# Sequence changes in a minibinder against a UBC core domain-containing protein

The target is a UBC core domain-containing protein from an Acidobacteriota bacterium.

Target sequence: MQQDQFVRSRFPHFRRTTNRGDRIKWRGTLQPSPRSDLYDVEIAYEIPCRPHIQVVTPRLTTWGDLKRQPHTFRDGSLCVHQAHEWHGNKLIAETIIPWTCLWLAFYETWLETGCWLGEGTHPDLPEHSPFGEIVGAAA

Starting binder sequence: SRREAFLAALDAKAREAARLSADDPDFARVVEEIRAIMAEEGYRQIPLTEPAPRFSRSPDYVMAAFPSPDPENPLIFIHLGRRPR

Here is the predicted structure of the unmutated complex.
């Protein structure tokens, strides 16, 4: 409820998409840089779960023969923070949405070069295991 | 066109910033010029949340976010330059 006010205030182009009331979903476009693709993302939030971030379009791809992008969970959703970096008291509009756009910026460089320029355990690592879900690994 | 001029100006400044150390006095000037280019095009900068998440911390680069309330101009990040060595 409070989250929705700040999301709509900070990102007027994000719209609430759920009508069922079992959780809140927002849908909106992000563009990491002026020459980047336009990414249509969906953010789902239901207390006490972590926010769930999915890129709806375009379909994300991988560098080389890798099966998965760095910093993703097993279901393909984005991992934009370690467990301690986000709590339900933080505003999604000030954290999750900007962090998702950062993820996309690093993803685009990684897609071109194979190198994730941020910290973490991946640009020089071999193919990740089938588990996409790693505790705070993405952040 | 106006869009092409904006992109060209931004590209030129972003390349200039990428060649500078963040400690270089010219870096701060170039960053302010980038902000002016973005502001003239209607983007408003918001501060990135601190601390930044680990996946996005770069020992080599500094980035800034320029989110826009306009549905046709969504959130944009620009590579600003290298950190000092």
């Amino acid at each position: 409820m409070q989250q929705d006010q700040f999301v709509r205030s900070r990102f007027p182009h994000f719209r609430r998409t759920t009508n069922r009331g079992d959780r809140i979903k927002w849908r909106g476009t992000l563009q990491p840089s002026p020459r980047s693709d336009l990414y249509d993302v969906e953010i789902a939030y239901e207390i006490p779960c972590r926010p769930h971030i999915q890129v709806v379009t375009p379909r994300l791809t991988t560098w080389g023969d890798l099966k998965r992008q760095p910093h993703t969970f097993r279901d393909g959703s984005l991992c934009v923070h370690q467990a301690h970096e986000w709590h339900g008291n933080k505003l999604i509009a000030e954290t999750i949405i900007p962090w998702t756009c950062l993820w996309l910026a690093f993803y685009e460089t990684w897609l071109e070069t194979g190198c994730w320029l941020g910290e973490g355990t991946h640009p020089d690592l071999p193919e990740h295991s089938p588990f996409g879900e790693i505790v705070g690994a993405a952040a | 066109s106006r869009r092409e001029a904006f992109l060209a100006a931004l590209d030129a400044k972003a390349r200039e910033a990428a060649r500078l150390s963040a400690d270089d006095p010219d870096f701060a000037r170039v960053v302010e010029e980038i902000r002016a280019i973005m502001a003239e095009e209607g983007y408003r900068q918001i501060p990135l949340t601190e601390p930044a998440p680990r996946f996005s911390r770069s020992p080599d680069y500094v980035m800034a976010a320029f989110p826009s309330p306009d549905p046709e101009n969504p959130l944009i990040f620009i590579h600003l330059g290298r950190r000092p060595r």

All structures here are computer models, and every effect on binding is predicted from them rather than measured.

## Leucine 7 to phenylalanine, aspartate 11 to lysine

This candidate scores below the starting design, which remains the running best. Both original residues sit in the binder's first helix and meet target Arg35, Leu7 by packing and Asp11 through a salt bridge. Lysine would put like charges together, a plausible penalty, but the candidate cannot be placed reliably on the target.

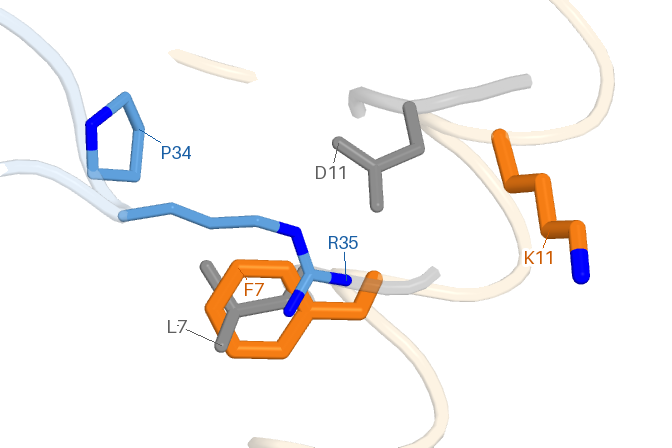
Leucine 7 to phenylalanine and aspartate 11 to lysine, overlaid on the earlier pose, with old side chains gray, new ones orange, and target Pro34 and Arg35 blue. These views use one predicted model apiece and draw its polar contacts as dashes; the discussion ignores those that don't recur across predictions.

## Threonine 49 to lysine, arginine 54 to asparagine

The calculation disfavors these two loop changes. In the running best, binder Thr49 grazes target Glu94, while binder Arg54 lies against target Gln82 and Glu119. The candidate has no dependable pose, so the cause of the loss stays open.

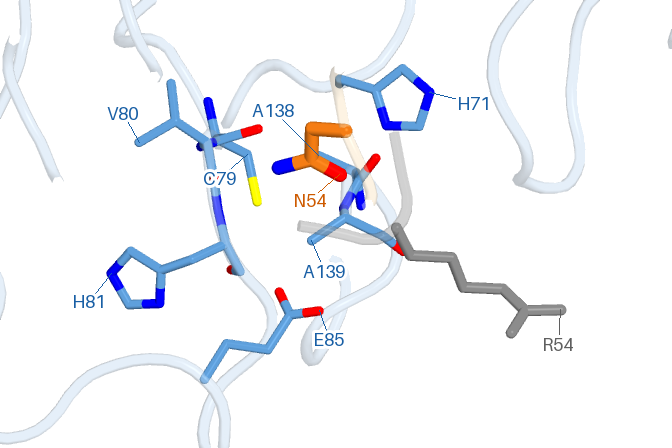
Arginine 54 to asparagine, overlaid on the earlier pose near target His81 and Glu85.

## Arginine 3 to glutamine, serine 58 to alanine

The result is a predicted loss. Binder Arg3, in the first helix, and Ser58, in a loop, only brush target Pro34 and Leu117, respectively. Such marginal contacts do not explain the outcome, and the candidate's placement is uncertain.

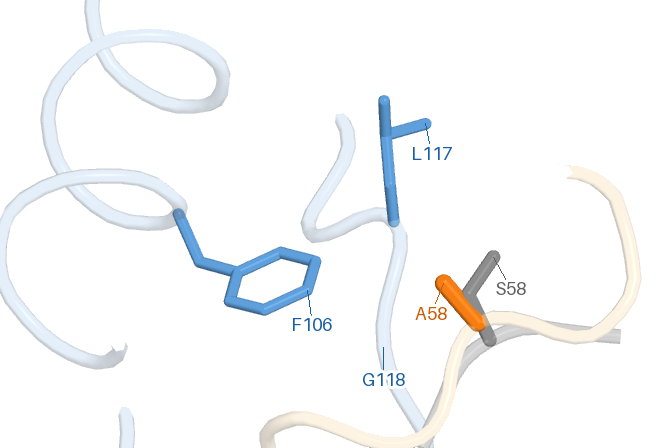
Serine 58 to alanine near target Phe106, Leu117 and Gly118.

## Phenylalanine 55 to tyrosine, proline 67 to serine

This candidate scores far above the starting design and becomes the running best. Binder Phe55 lies among mostly hydrophobic target residues, including Val80, Leu102 and Trp103. In a shifted pose, Tyr55 leaves the last two and hydrogen bonds to the target backbone at Cys79 and His81. On the binder's first strand, Ser67 bonds to the backbone of target Arg10, whereas proline has no steady contact.

Both changes add a hydroxyl that could satisfy exposed backbone groups, and neither can be credited alone. Elsewhere, binder Arg3 gains a hydrogen bond to target Gln31.

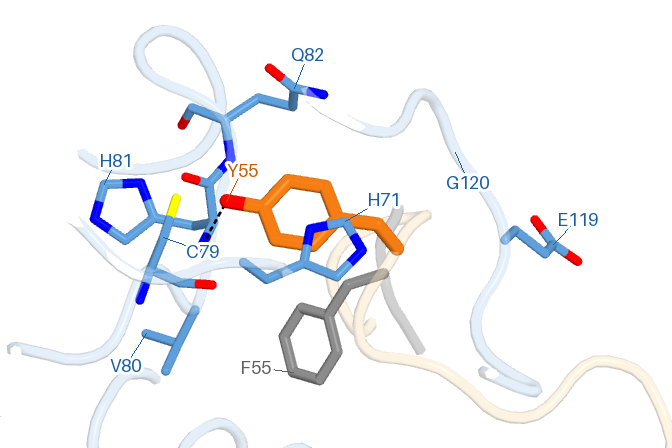
Phenylalanine 55 to tyrosine beside target His71, Cys79, Val80 and His81.

## Threonine 49 to serine, arginine 54 to serine, tyrosine 55 to leucine

The candidate scores about level with the running best and is not carried forward. Binder Ser49 hydrogen bonds to target Glu94, and binder Ser54 trades target Glu119 for bonds to Gln82 and Glu85. Leu55 gives up tyrosine's hydrogen bonds for hydrophobic packing around target Trp99 and Leu102. Losses elsewhere, including the salt bridge from binder Glu50 to target Lys90, may offset the new contacts.

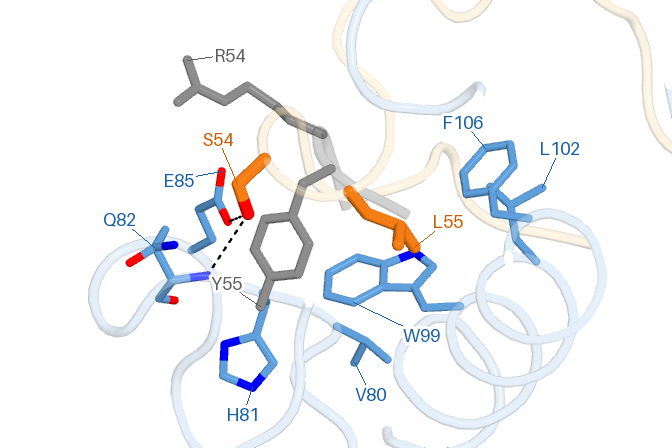
Tyrosine 55 to leucine and arginine 54 to serine near target Gln82, Glu85 and Trp99, with the old binder overlaid on the new pose.

## Arginine 3 to glutamine, leucine 7 to tyrosine, methionine 63 to threonine

These changes bring a large predicted loss. Each replaces a contacting binder residue: Arg3 bonds to target Gln31, Leu7 rests on target Pro34, and Met63, in the first strand, covers target Leu102. Shorter, more polar threonine may cover that leucine poorly, but no reliable pose is available to check this.

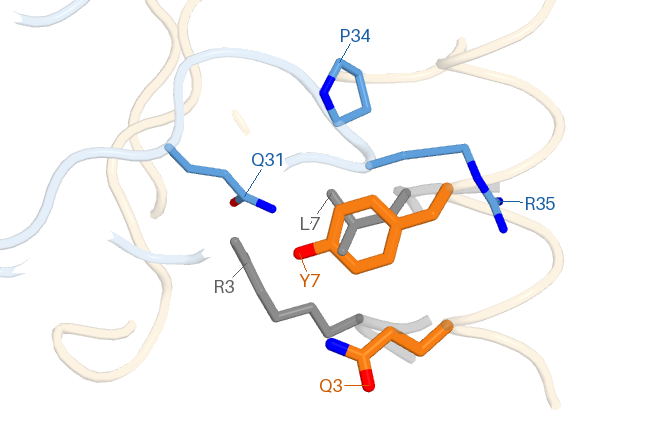
Leucine 7 to tyrosine and arginine 3 to glutamine near target Gln31, Pro34 and Arg35.

## Alanine 52 to proline, arginine 57 to glycine, leucine 75 to proline

The calculation favors these loop changes, and all three enter the running best. Binder Pro52 packs against target Leu102, which alanine hardly reaches, while Gly57 forfeits arginine's salt bridge to target Glu119. Binder Pro75 keeps leucine's contacts with target Phe11, Leu30 and Gln31 but loses a bond to His13. Proline restricts the backbone and glycine permits unusual turns, so the gain may come from loop shape.

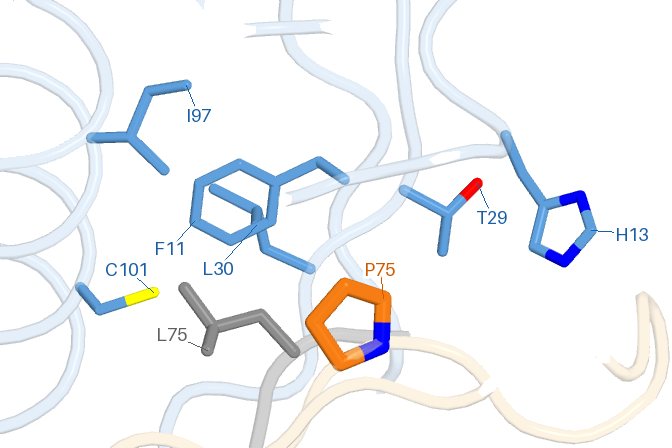
Leucine 75 to proline beside target Phe11, His13 and Leu30.

## Proline 47 to lysine, phenylalanine 77 to tyrosine

This pair scores far below the running best. In the binder loop, Lys47 loses proline's packing against target Arg10. On the second strand, Tyr77 retains target Pro32, Pro98 and Cys101 but loses Phe11. A hydroxyl may be costly in such nonpolar surroundings, although either change could be responsible.

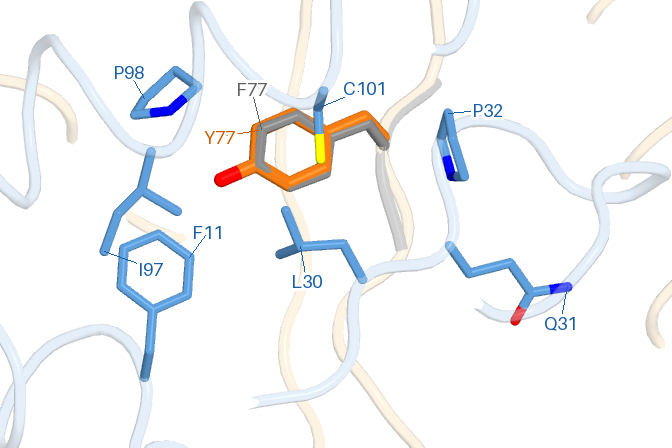
Phenylalanine 77 to tyrosine among target Phe11, Pro32, Pro98 and Cys101.

## Proline 53 to glutamine, serine 56 to valine

The candidate is disfavored by the calculation. Binder Pro53 rests against target His81, Glu85 and Trp99, and binder Ser56 hydrogen bonds to the backbone of target Val80. Their replacements make only glancing contacts, and valine has no hydroxyl to offer, which suggests a less securely seated loop.

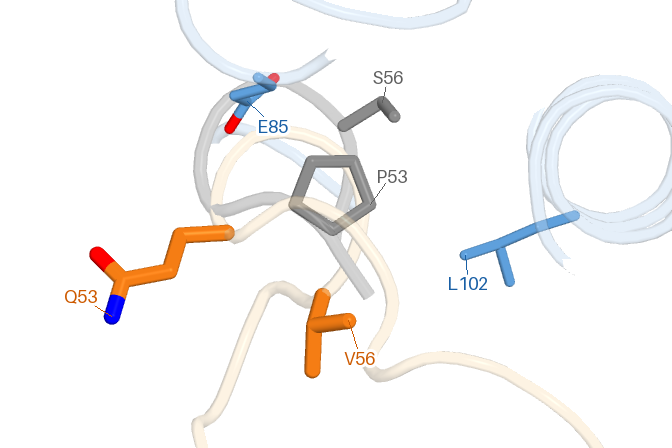
Serine 56 to valine and proline 53 to glutamine near target Glu85 and Leu102, with the old binder overlaid on the new pose.

## Proline 53 to arginine, serine 67 to alanine

A predicted loss follows. Binder Arg53 exchanges proline's packing for a faint contact with target Glu119, and binder Ala67 lacks serine's hydrogen bond to target Arg10. Either missing interaction could account for the result.

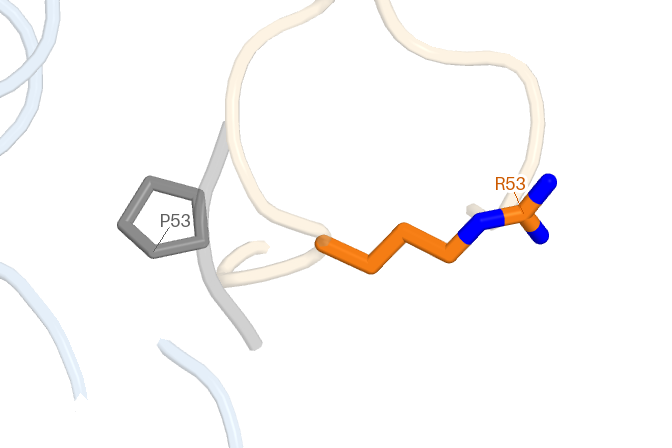
Proline 53 to arginine, with the old binder overlaid on the new pose and no target residue close enough to draw.

## Arginine 54 to serine, tyrosine 55 to leucine

This candidate scores above the running best and replaces it. Binder Ser54 surrenders arginine's salt bridge to target Glu119 but hydrogen bonds to target Glu85 and the Gln82 backbone. Binder Leu55 leaves tyrosine's site by target His71 and packs against Val80, Trp99, Leu102 and Trp103, a surface suited to a nonpolar side chain.

The same pair is neutral in the earlier candidate that includes Ser49. The difference may reflect keeping Thr49, or the Pro52, Gly57 and Pro75 acquired since.

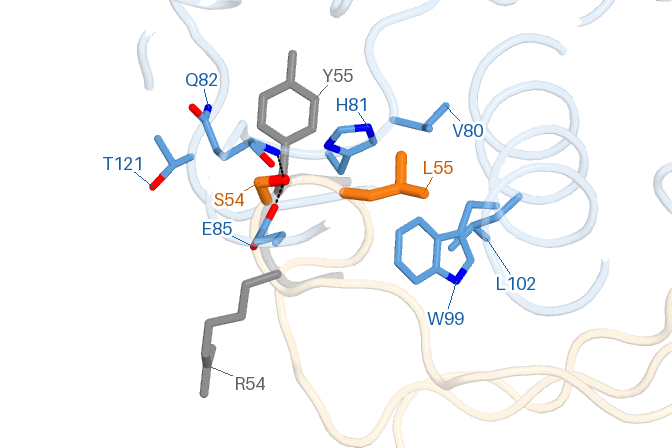
Tyrosine 55 to leucine and arginine 54 to serine beside target Val80, Gln82, Glu85 and Trp99.

## Tyrosine 61 to isoleucine, asparagine 73 to leucine, proline 74 to leucine

The calculation strongly disfavors this set. On the binder's first strand, Ile61 keeps target Leu102 and adds Phe106, while loop position 73 has no steady contact before or after. Binder Leu74 keeps target Thr29 but swaps Leu38 for His13. Binder Arg3 and Arg44 lose their hydrogen bonds to the target, suggesting that the disturbance spreads beyond the changed sites.

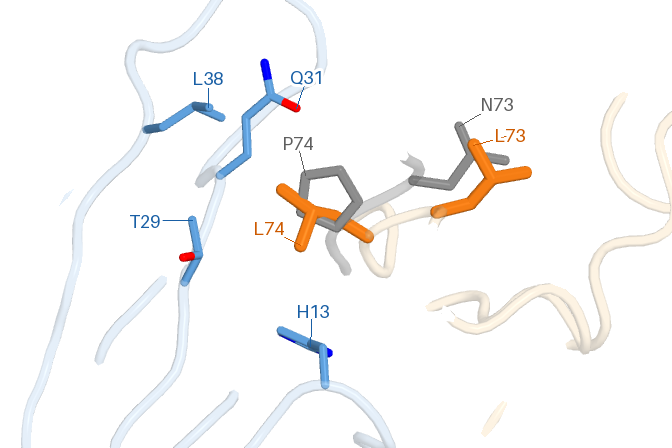
Proline 74 to leucine and asparagine 73 to leucine near target His13, Thr29 and Leu38.

## Glutamate 50 to arginine, glycine 57 to leucine, proline 69 to leucine

The predicted loss is large. Binder position 50 only skims target Trp99 with either charge. Leu57 gains packing against target Phe106, and Leu69 replaces a backbone hydrogen bond to target His13 with packing against Pro12. The contacts do not explain the size of the loss; removing glycine and proline may upset the binder's loop geometry.

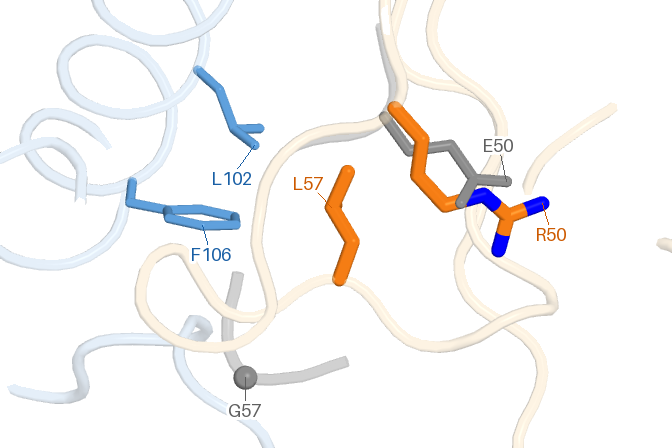
Glycine 57 to leucine and glutamate 50 to arginine with target Leu102 and Phe106, the old binder overlaid on the new pose.

## Proline 52 to phenylalanine, leucine 55 to phenylalanine, tyrosine 61 to phenylalanine

This candidate scores far below the running best. Binder Phe52 meets target Leu102 instead of proline's current partners, His81, Glu85 and Trp99. Binder Phe55 and Phe61 both add target Phe106, but binder Ile46 and Pro47 lose target Arg10. The added bulk at 52 and 55 may displace the preceding stretch of loop.

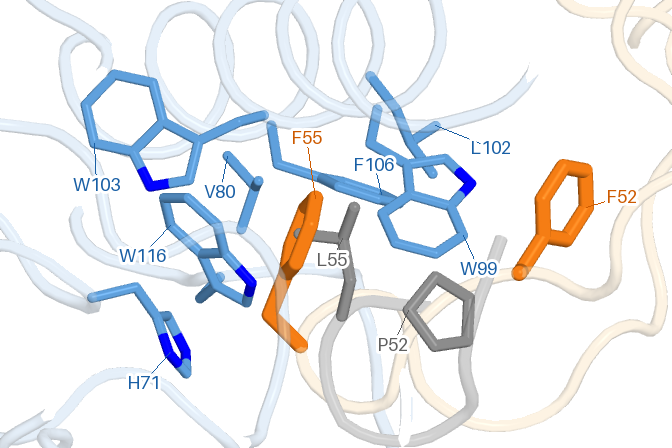
Leucine 55 to phenylalanine and proline 52 to phenylalanine among target Trp99, Leu102, Trp103 and Phe106.

## Tyrosine 61 to isoleucine, proline 74 to leucine

The pair is strongly disfavored, so a large loss does not require the change at 73. Binder Ile61 moves from target Leu102 to Phe106, and Leu74 again exchanges target Leu38 for His13. The hydrogen bonds from binder Arg3 and Arg44 again disappear, consistent with the same wider disturbance.

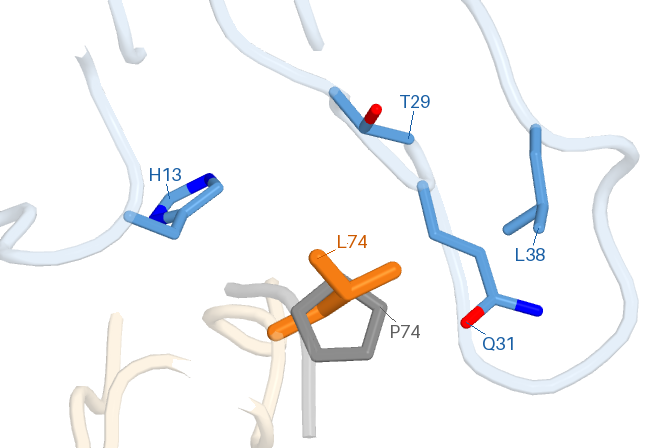
Proline 74 to leucine near target His13, Thr29, Gln31 and Leu38.

## Alanine 18 to serine, tyrosine 61 to isoleucine

These changes score below the running best. Binder position 18, in the first helix, has no steady target contact in either form. Ile61 loses tyrosine's packing against target Leu102 and is the likelier cause. The loss is smaller than with Leu74, suggesting that replacing Pro74 carries its own cost.

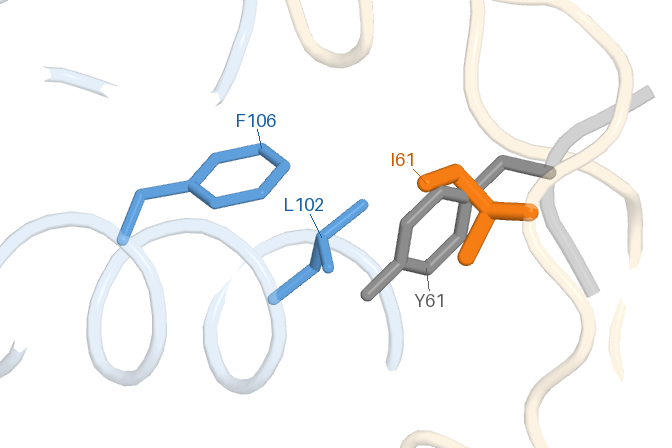
Tyrosine 61 to isoleucine near target Leu102 and Phe106.

## What the target wants from a binder

The overall best design scores far above the start and carries Pro52, Ser54, Leu55, Gly57, Ser67 and Pro75.

Final binder sequence: SRREAFLAALDAKAREAARLSADDPDFARVVEEIRAIMAEEGYRQIPLTEPPPSLSGSPDYVMAAFSSPDPENPPIFIHLGRRPR

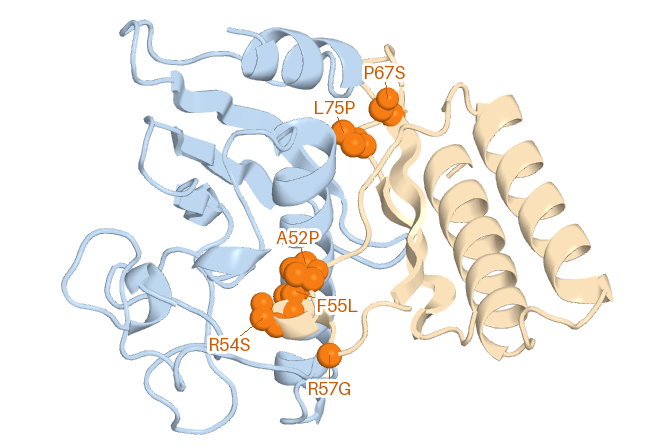
The final complex, with the target pale blue, the binder pale orange and side chains that differ from the start as orange spheres.

The predictions favor covering the target's hydrophobic helix face around Trp99, Leu102 and Trp103 with binder Leu55, supported by Pro51, Pro52, Tyr61 and Met63. At the polar margins they favor small hydrogen-bonding side chains: Ser54 for target Gln82 and Glu85, and Ser67 for the backbone of target Arg10. Binder Pro75 and Phe77 pair their backbones with target Gln31 and lay nonpolar side chains on target Phe11, while the first helix contacts target Gln31, Pro34 and Arg35.

The calculation also favors keeping the binder's loop prolines and Gly57. It disfavors candidates with lysine at 11, glutamine at 3, isoleucine at 61, tyrosine at 77, or phenylalanines at 52 and 55. Because every candidate combines changes, these preferences remain inferences about individual positions, and they may depend on the surrounding sequence.